# Reading an antibody interface on a bacterial DUF2188 protein

An arginine stands out from a loop in the site studied here, offering a positive charge, a long hydrocarbon stem and a backbone available for hydrogen bonding. It belongs to the target, a bacterial DUF2188 domain-containing protein, and the binder is an antibody Fv. All structures and outcomes below are computational predictions, and none is confirmed by experiment.

Target sequence: MSKKDVHVVPHPEGWVVKREGADRASSVHDRKADALDAGRDLARKDEVELVIHGQDGKIHDSDSYGNDPHPPGDEKH

Starting Fv: VH: EVKLEESGGGLVQPGGSMKLSCAASGFTVGNIFIDWVRQSPEKGLEWVAEIWPKAAGSAIHYAESVKGRFTVSRDDSKSSVYLQMNSLRAEDTGIYYCSGQVFYYWGQGTLVTVSA VL: QVVLTQSPGIMSASPGEKVTITCSASSSVSNMYWFQQKPGTSPKLWIYSTSNLVSGVPARFRGSGSGTSYSLTISRMEAEDAATYYCQQDESAEITFGGGTKLEIK

Predicted starting complex, target first:
Amino acid sequence: MSKKDVHVVPHPEGWVVKREGADRASSVHDRKADALDAGRDLARKDEVELVIHGQDGKIHDSDSYGNDPHPPGDEKH
Amino acid sequence: EVKLEESGGGLVQPGGSMKLSCAASGFTVGNIFIDWVRQSPEKGLEWVAEIWPKAAGSAIHYAESVKGRFTVSRDDSKSSVYLQMNSLRAEDTGIYYCSGQVFYYWGQGTLVTVSA
Amino acid sequence: QVVLTQSPGIMSASPGEKVTITCSASSSVSNMYWFQQKPGTSPKLWIYSTSNLVSGVPARFRGSGSGTSYSLTISRMEAEDAATYYCQQDESAEITFGGGTKLEIK
């Protein structure tokens, strides 16, 4: 049983919080801050990485909440 | 303006193969979620497959009803996503849509008819 | 897999009537999504995350519910609302849609 990272992705109605695989649920938030709060809660509970996508399709930020050996990514605005 | 356009549908015999294309314009296709959804009178809307953004590892998932027979791929240089359909059955008949960014964008659909 | 059962399958409403379409899930889900589809066109995302209207959707629409019971409500039916409505969930590994509710104008 492996849990998958939580992704926060731009969406025309705001921002999407998505998880991959079983137990995945998505939510769409009109404010980035609300999507980040929801994503952090999920990533913290699942002890996985929170991956934040930019409008350009690149990873702008990545935070680890578990024993994942992957180091946190560089902070981006 | 974001646009998704499906193509490649048509008539095919059971056991045959067909490749659908989804051409994207107005954004980089590798930056968004793309889902294939089909529609028939008997089953309504049915999710078929998805491909995740490149930054999320381009993860690909299939509905159980098509797993092993259908393959999704993406070619960024042609701004397109493809659905290769093999071992086609009558129950695969329907209008196939490509849908983008968690079902916000939709193409016009392409009709696939699997009949003898 | 989560089976979504919509009720009714077909209904008619006069202009000005309140319309309620229901979507029942075989197991609990966190959100419900709704799509509108008119003949000869693609589905349109209509309501996201249970209760949020997509930009441009008339304010007479409302989404509500939780757990296994969700609904789409039109406070006052208008002719342009005649369409088929689908509910959708993505809680399970396999995304599923309801069977649809065809809403006709009387």

Numbering runs sequentially along each chain rather than following an antibody convention. Binder residues are marked VH or VL. Each round edits the best design so far, called the parent sequence, and is compared with it.

## 1. VL Ser92Gly

VL Ser92Gly, in CDR-L3, is predicted to stabilize the complex. The serine only grazes target Arg24, whereas the glycine hydrogen-bonds to that arginine through its backbone. VH Val102 also gains contact with target Lys18. Glycine's flexibility may help the loop settle against the target in this sequence. The edit is carried forward.

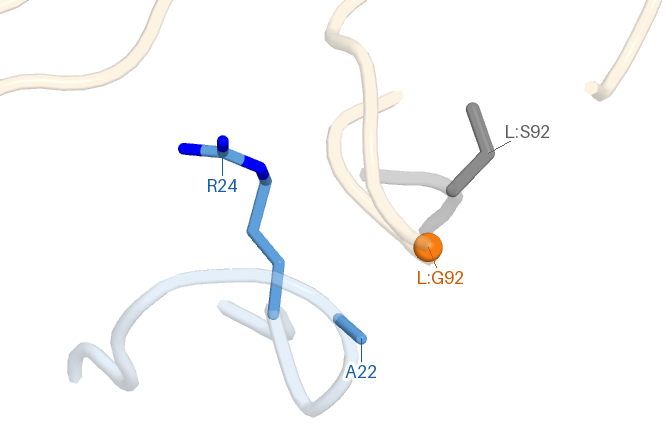
VL Ser92Gly is shown near target Ala22 and Arg24, with the old side chain in gray, the new one in orange and target residues in blue. These views use one predicted model apiece and draw its polar contacts as dashes; the discussion ignores those that don't recur across predictions.

## 2. VL Asn31Tyr

With VL Asn31Tyr in CDR-L1, the Fv is predicted to bind more tightly. Asparagine hardly reaches target Ser26 and Ser27, but the tyrosine rests against them, probably because its broad ring spans the gap.

Nearby, VL Asp90 gains contact with target Arg24 and a backbone hydrogen bond with target Ala25, and VL Ala93 meets target Ala22. VH Val102 loses touch with target His11. The tyrosine joins the parent sequence.

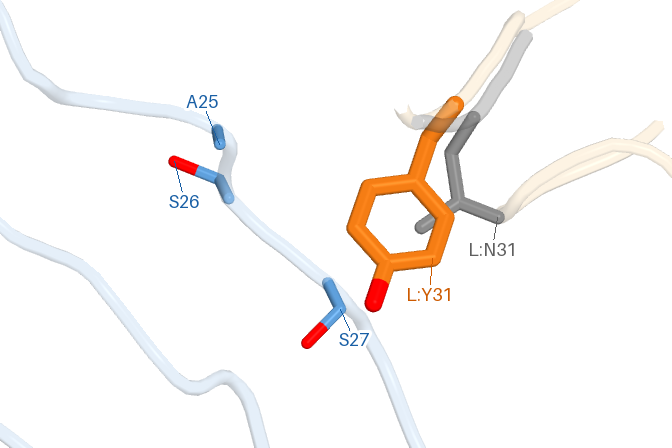
VL Asn31Tyr is shown with target Ala25, Ser26 and Ser27.

## 3. VH Ala59Gly

The CDR-H2 edit VH Ala59Gly is predicted to stabilize the complex. Alanine and glycine alike merely brush target Glu20, so direct contacts do not explain the gain. VH Val102 recovers its contact with target His11, which may reflect a small shift in how the Fv sits. This edit is also kept.

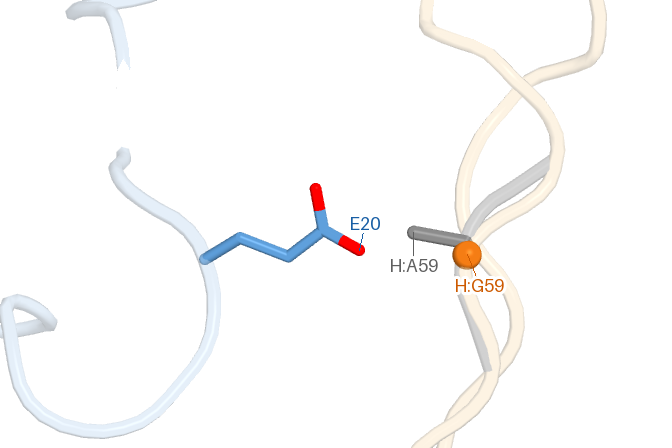
VH Ala59Gly is shown beside target Glu20.

## 4. VL Asp90Thr

VL Asp90Thr, in CDR-L3, leaves predicted binding about the same. The aspartate lies along target Arg24, Ala25 and Ser26, hydrogen-bonding to the serine's side chain and backbone. Threonine retains only the bond to the backbone, and VH Ala55 loses contact with target Ile59. The negative charge appears dispensable, but the parent sequence stays.

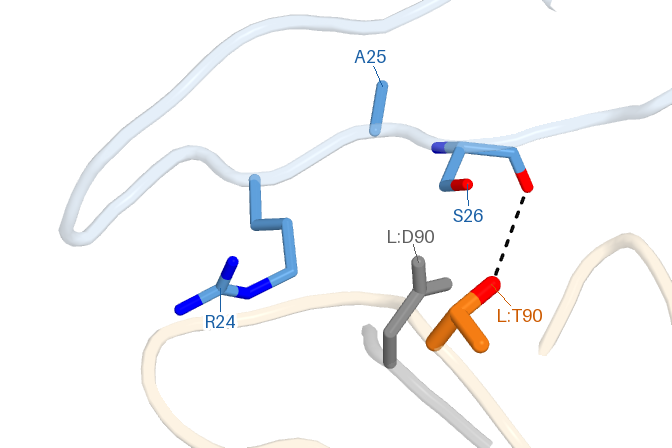
VL Asp90Thr is shown with target Arg24, Ala25 and Ser26.

## 5. VL Tyr33Trp

Predicted stability hardly changes with VL Tyr33Trp in CDR-L1. The tyrosine's hydrogen bond to the backbone of target Ser26 gives way to tryptophan packing against target Ser26 and Val28. VL Tyr31 gains target Ala25, while VL Val54 loses target Glu13. Added surface plausibly offsets the lost polar contact. The edit is not kept.

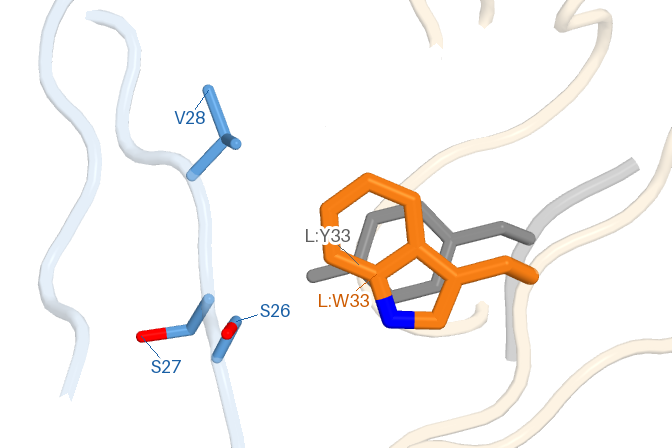
VL Tyr33Trp is shown with target Ser26, Ser27 and Val28.

## 6. VH Trp52Asp

VH Trp52Asp, in CDR-H2, is predicted to destabilize the complex severely. The tryptophan covers target His7, Lys18, Arg19 and Glu20. With aspartate, the prediction finds no reliable bound arrangement, so new contacts cannot be described. A short carboxylate probably cannot replace such a wide ring, even with basic residues nearby. Tryptophan stays.

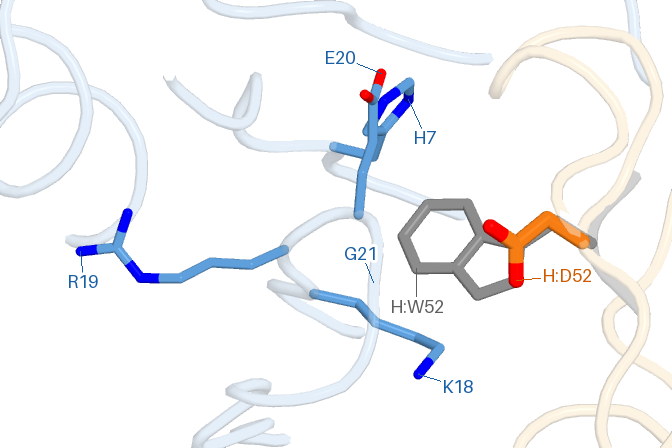
VH Trp52Asp is shown with target His7, Lys18, Arg19, Glu20 and Gly21.

## 7. VH Phe33Tyr

An Fv carrying VH Phe33Tyr in CDR-H1 is predicted to bind far more weakly. Either ring sits against target Val9 and Lys18, so the contacts leave the loss unexplained. One possibility is that the hydroxyl at the tip of the rigid ring lacks room or a hydrogen-bonding partner. The parent sequence keeps phenylalanine.

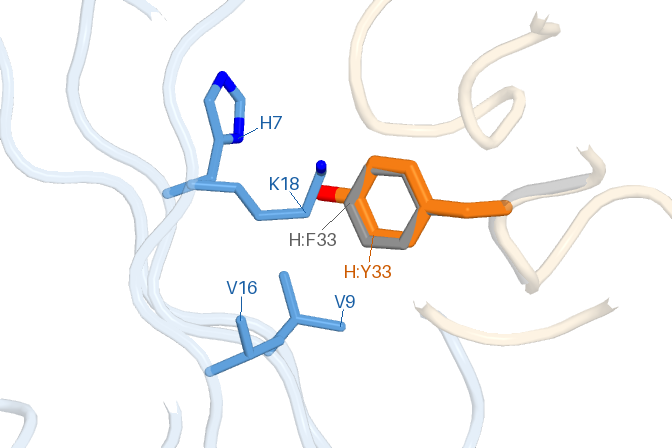
VH Phe33Tyr is shown with target His7, Val9, Val16 and Lys18.

## 8. VL Gly92Ser

VL Gly92Ser reverses the first edit and has essentially no effect on predicted stability. Serine now makes the backbone hydrogen bond to target Arg24 just as glycine does, and VL Tyr31 picks up target Ala25. The benefit of glycine therefore seems to depend on context, and the intervening edits may let either residue hold this contact. Glycine remains.

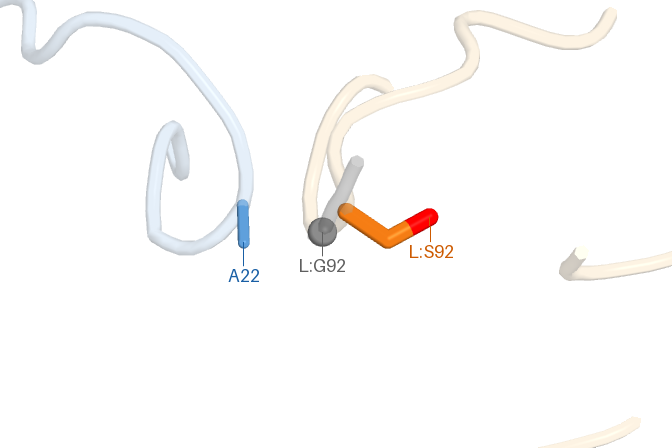
VL Gly92Ser is shown near target Ala22.

## 9. VL Asp90Asn

With VL Asp90Asn, the complex is predicted to be about as stable as before. Asparagine still touches target Ser26 but gives up the aspartate's hydrogen bonds to it and its contacts with target Arg24 and Ala25. VL Ala93 gains a backbone hydrogen bond with target Ala22, which may compensate. The parent sequence is unchanged.

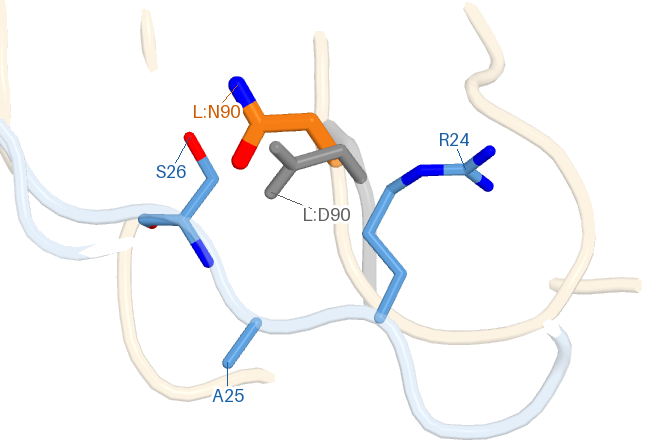
VL Asp90Asn is shown with target Arg24, Ala25 and Ser26.

## 10. VL Ser55Asn

In CDR-L2, VL Ser55Asn is neutral for predicted binding. Serine hydrogen-bonds to target Glu13 through its side chain and its backbone, while asparagine keeps only the backbone interaction. The hydroxyl's bond apparently adds little, as is common where water competes for polar groups. Serine stays.

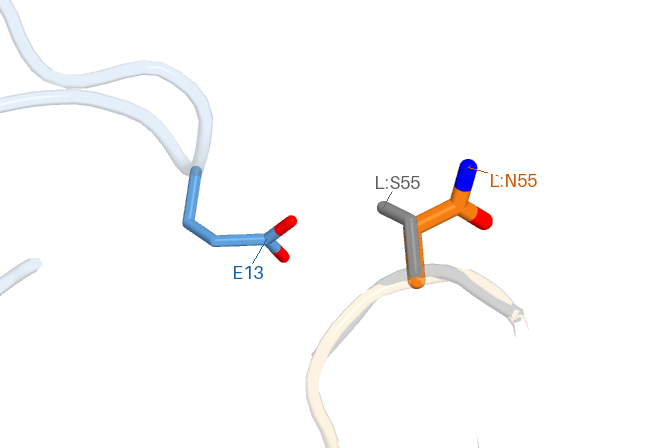
VL Ser55Asn is shown beside target Glu13.

## 11. VH Phe33Glu

VH Phe33Glu makes no appreciable difference to predicted stability. Glutamate gives up the phenylalanine's contact with target Val9, but still lies against target Lys18 and forms a salt bridge with it. VL Val54 loses target Glu13.

The charge pair may repay the lost hydrophobic contact, something tyrosine cannot offer. Note that the drastic chemical change is tolerated here and the conservative one is not. The edit is not carried forward.

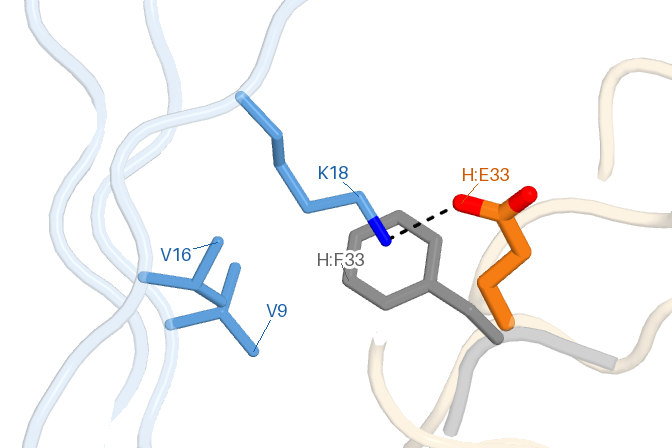
VH Phe33Glu is shown with target Val9, Val16 and Lys18.

## 12. VL Val54Ser

The Fv is predicted to bind about equally well with VL Val54Ser in CDR-L2. Valine leans on target Glu13, and the smaller serine scarcely reaches it. This contact, which also disappears in other neutral rounds, seems to contribute little. Valine is retained.

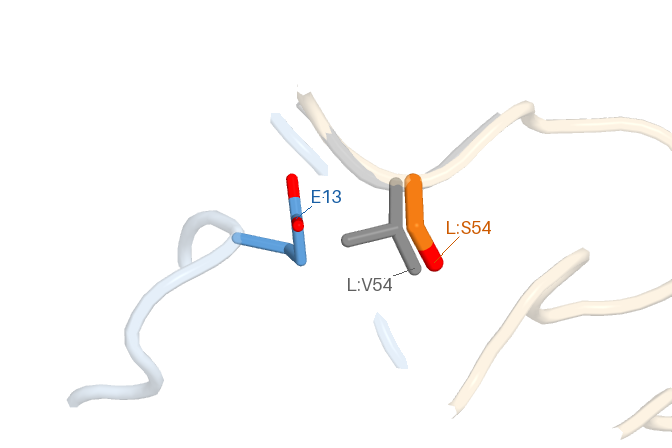
VL Val54Ser is shown beside target Glu13.

## 13. VH Tyr105Met

VH Tyr105Met, in CDR-H3, is predicted to destabilize the complex. Tyrosine rests against target Pro12, whereas methionine makes no lasting contact with the target. VH Gln101 also loses its hydrogen bond to the backbone of target Pro10 and its packing against target His11. VL Val54 loses target Glu13, and VL Tyr31 gains target Ala25.

Aromatic rings pair well with proline, and this one may also brace CDR-H3 in a way that flexible methionine cannot. The edit is discarded.

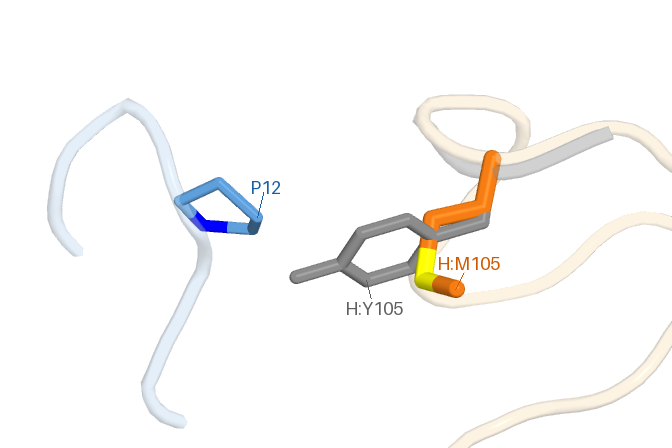
VH Tyr105Met is shown beside target Pro12.

## 14. VL Asp90His

Predicted binding holds steady with VL Asp90His. Histidine touches target Ser26 and hydrogen-bonds to its side chain, but lacks the aspartate's bond to that backbone and its contacts with target Arg24 and Ala25. VH Ala56 gains target His7. Together with threonine and asparagine, this suggests that varied polar residues serve here. Aspartate stays.

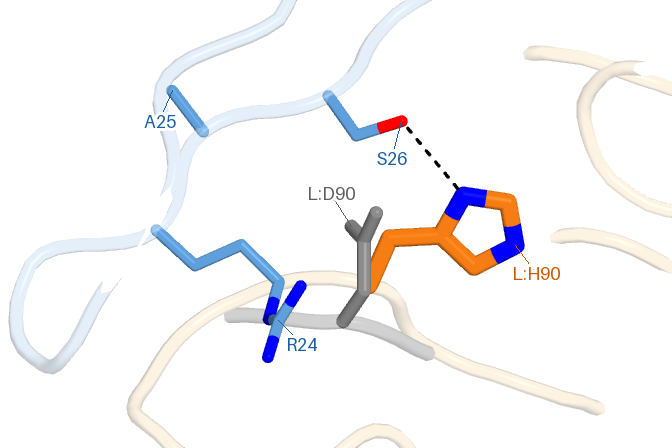
VL Asp90His is shown with target Arg24, Ala25 and Ser26.

## 15. VH Trp52Tyr

With VH Trp52Tyr, the Fv is predicted to bind more weakly. Tyrosine preserves contact with target Lys18, Arg19 and Glu20 and adds a hydrogen bond to the Arg19 backbone, but it misses target His7, which VH Ala56 now touches. Contacts also disappear between VH Ala55 and target Ile59, VH Val102 and target His11, and VL Val54 and target Glu13.

The loss is milder than with aspartate, suggesting that an aromatic ring helps and that tryptophan's larger one fits better. Tryptophan is kept.

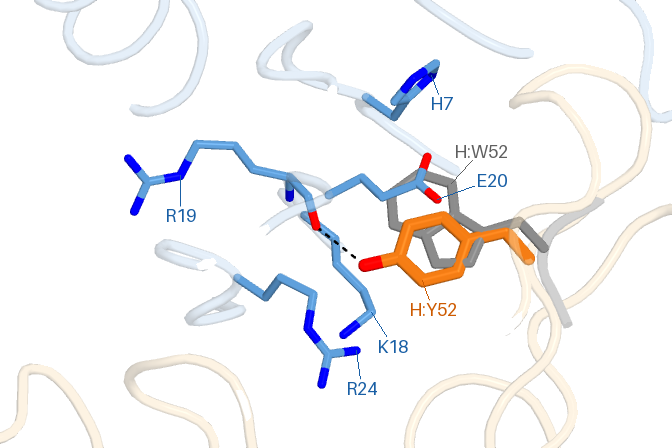
VH Trp52Tyr is shown with target His7, Lys18, Arg19, Glu20 and Arg24.

## The resulting design

The best design overall dates from round 3 and combines VL Ser92Gly, VL Asn31Tyr and VH Ala59Gly. It is predicted to bind far more tightly than the starting Fv, and its interface is modelled with confidence.

Final Fv: VH: EVKLEESGGGLVQPGGSMKLSCAASGFTVGNIFIDWVRQSPEKGLEWVAEIWPKAAGSGIHYAESVKGRFTVSRDDSKSSVYLQMNSLRAEDTGIYYCSGQVFYYWGQGTLVTVSA VL: QVVLTQSPGIMSASPGEKVTITCSASSSVSYMYWFQQKPGTSPKLWIYSTSNLVSGVPARFRGSGSGTSYSLTISRMEAEDAATYYCQQDEGAEITFGGGTKLEIK

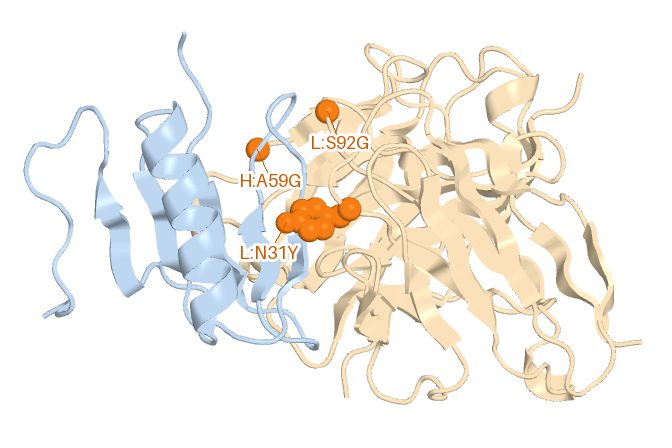
The whole final complex is shown with the target in pale blue, the binder in pale orange and side chains that differ from the start as orange spheres.

## What this target wants from a binder

The predictions favor well-placed aromatic rings: VH Trp52 across target His7 and Lys18 to Glu20, VH Tyr105 against target Pro12, and VL Tyr31 beside target Ser27. At VH position 33, they favor phenylalanine against target Val9 and Lys18, or equally a glutamate paired with the lysine. Glycine is favored over alanine at VH position 59.

Target Arg24 is held by a salt bridge from VH Glu50, contact with VL Ile95, and backbone hydrogen bonds from VL positions 92 and 93. Of these, only position 92 is tested, and it accepts glycine or serine once the other edits are present. VL position 90 accepts several polar side chains, and VL positions 33, 54 and 55 tolerate the replacements tried.

The predictions argue against a smaller side chain at VH position 52, especially aspartate, against tyrosine at VH position 33, and against trading the ring of VH Tyr105 for methionine.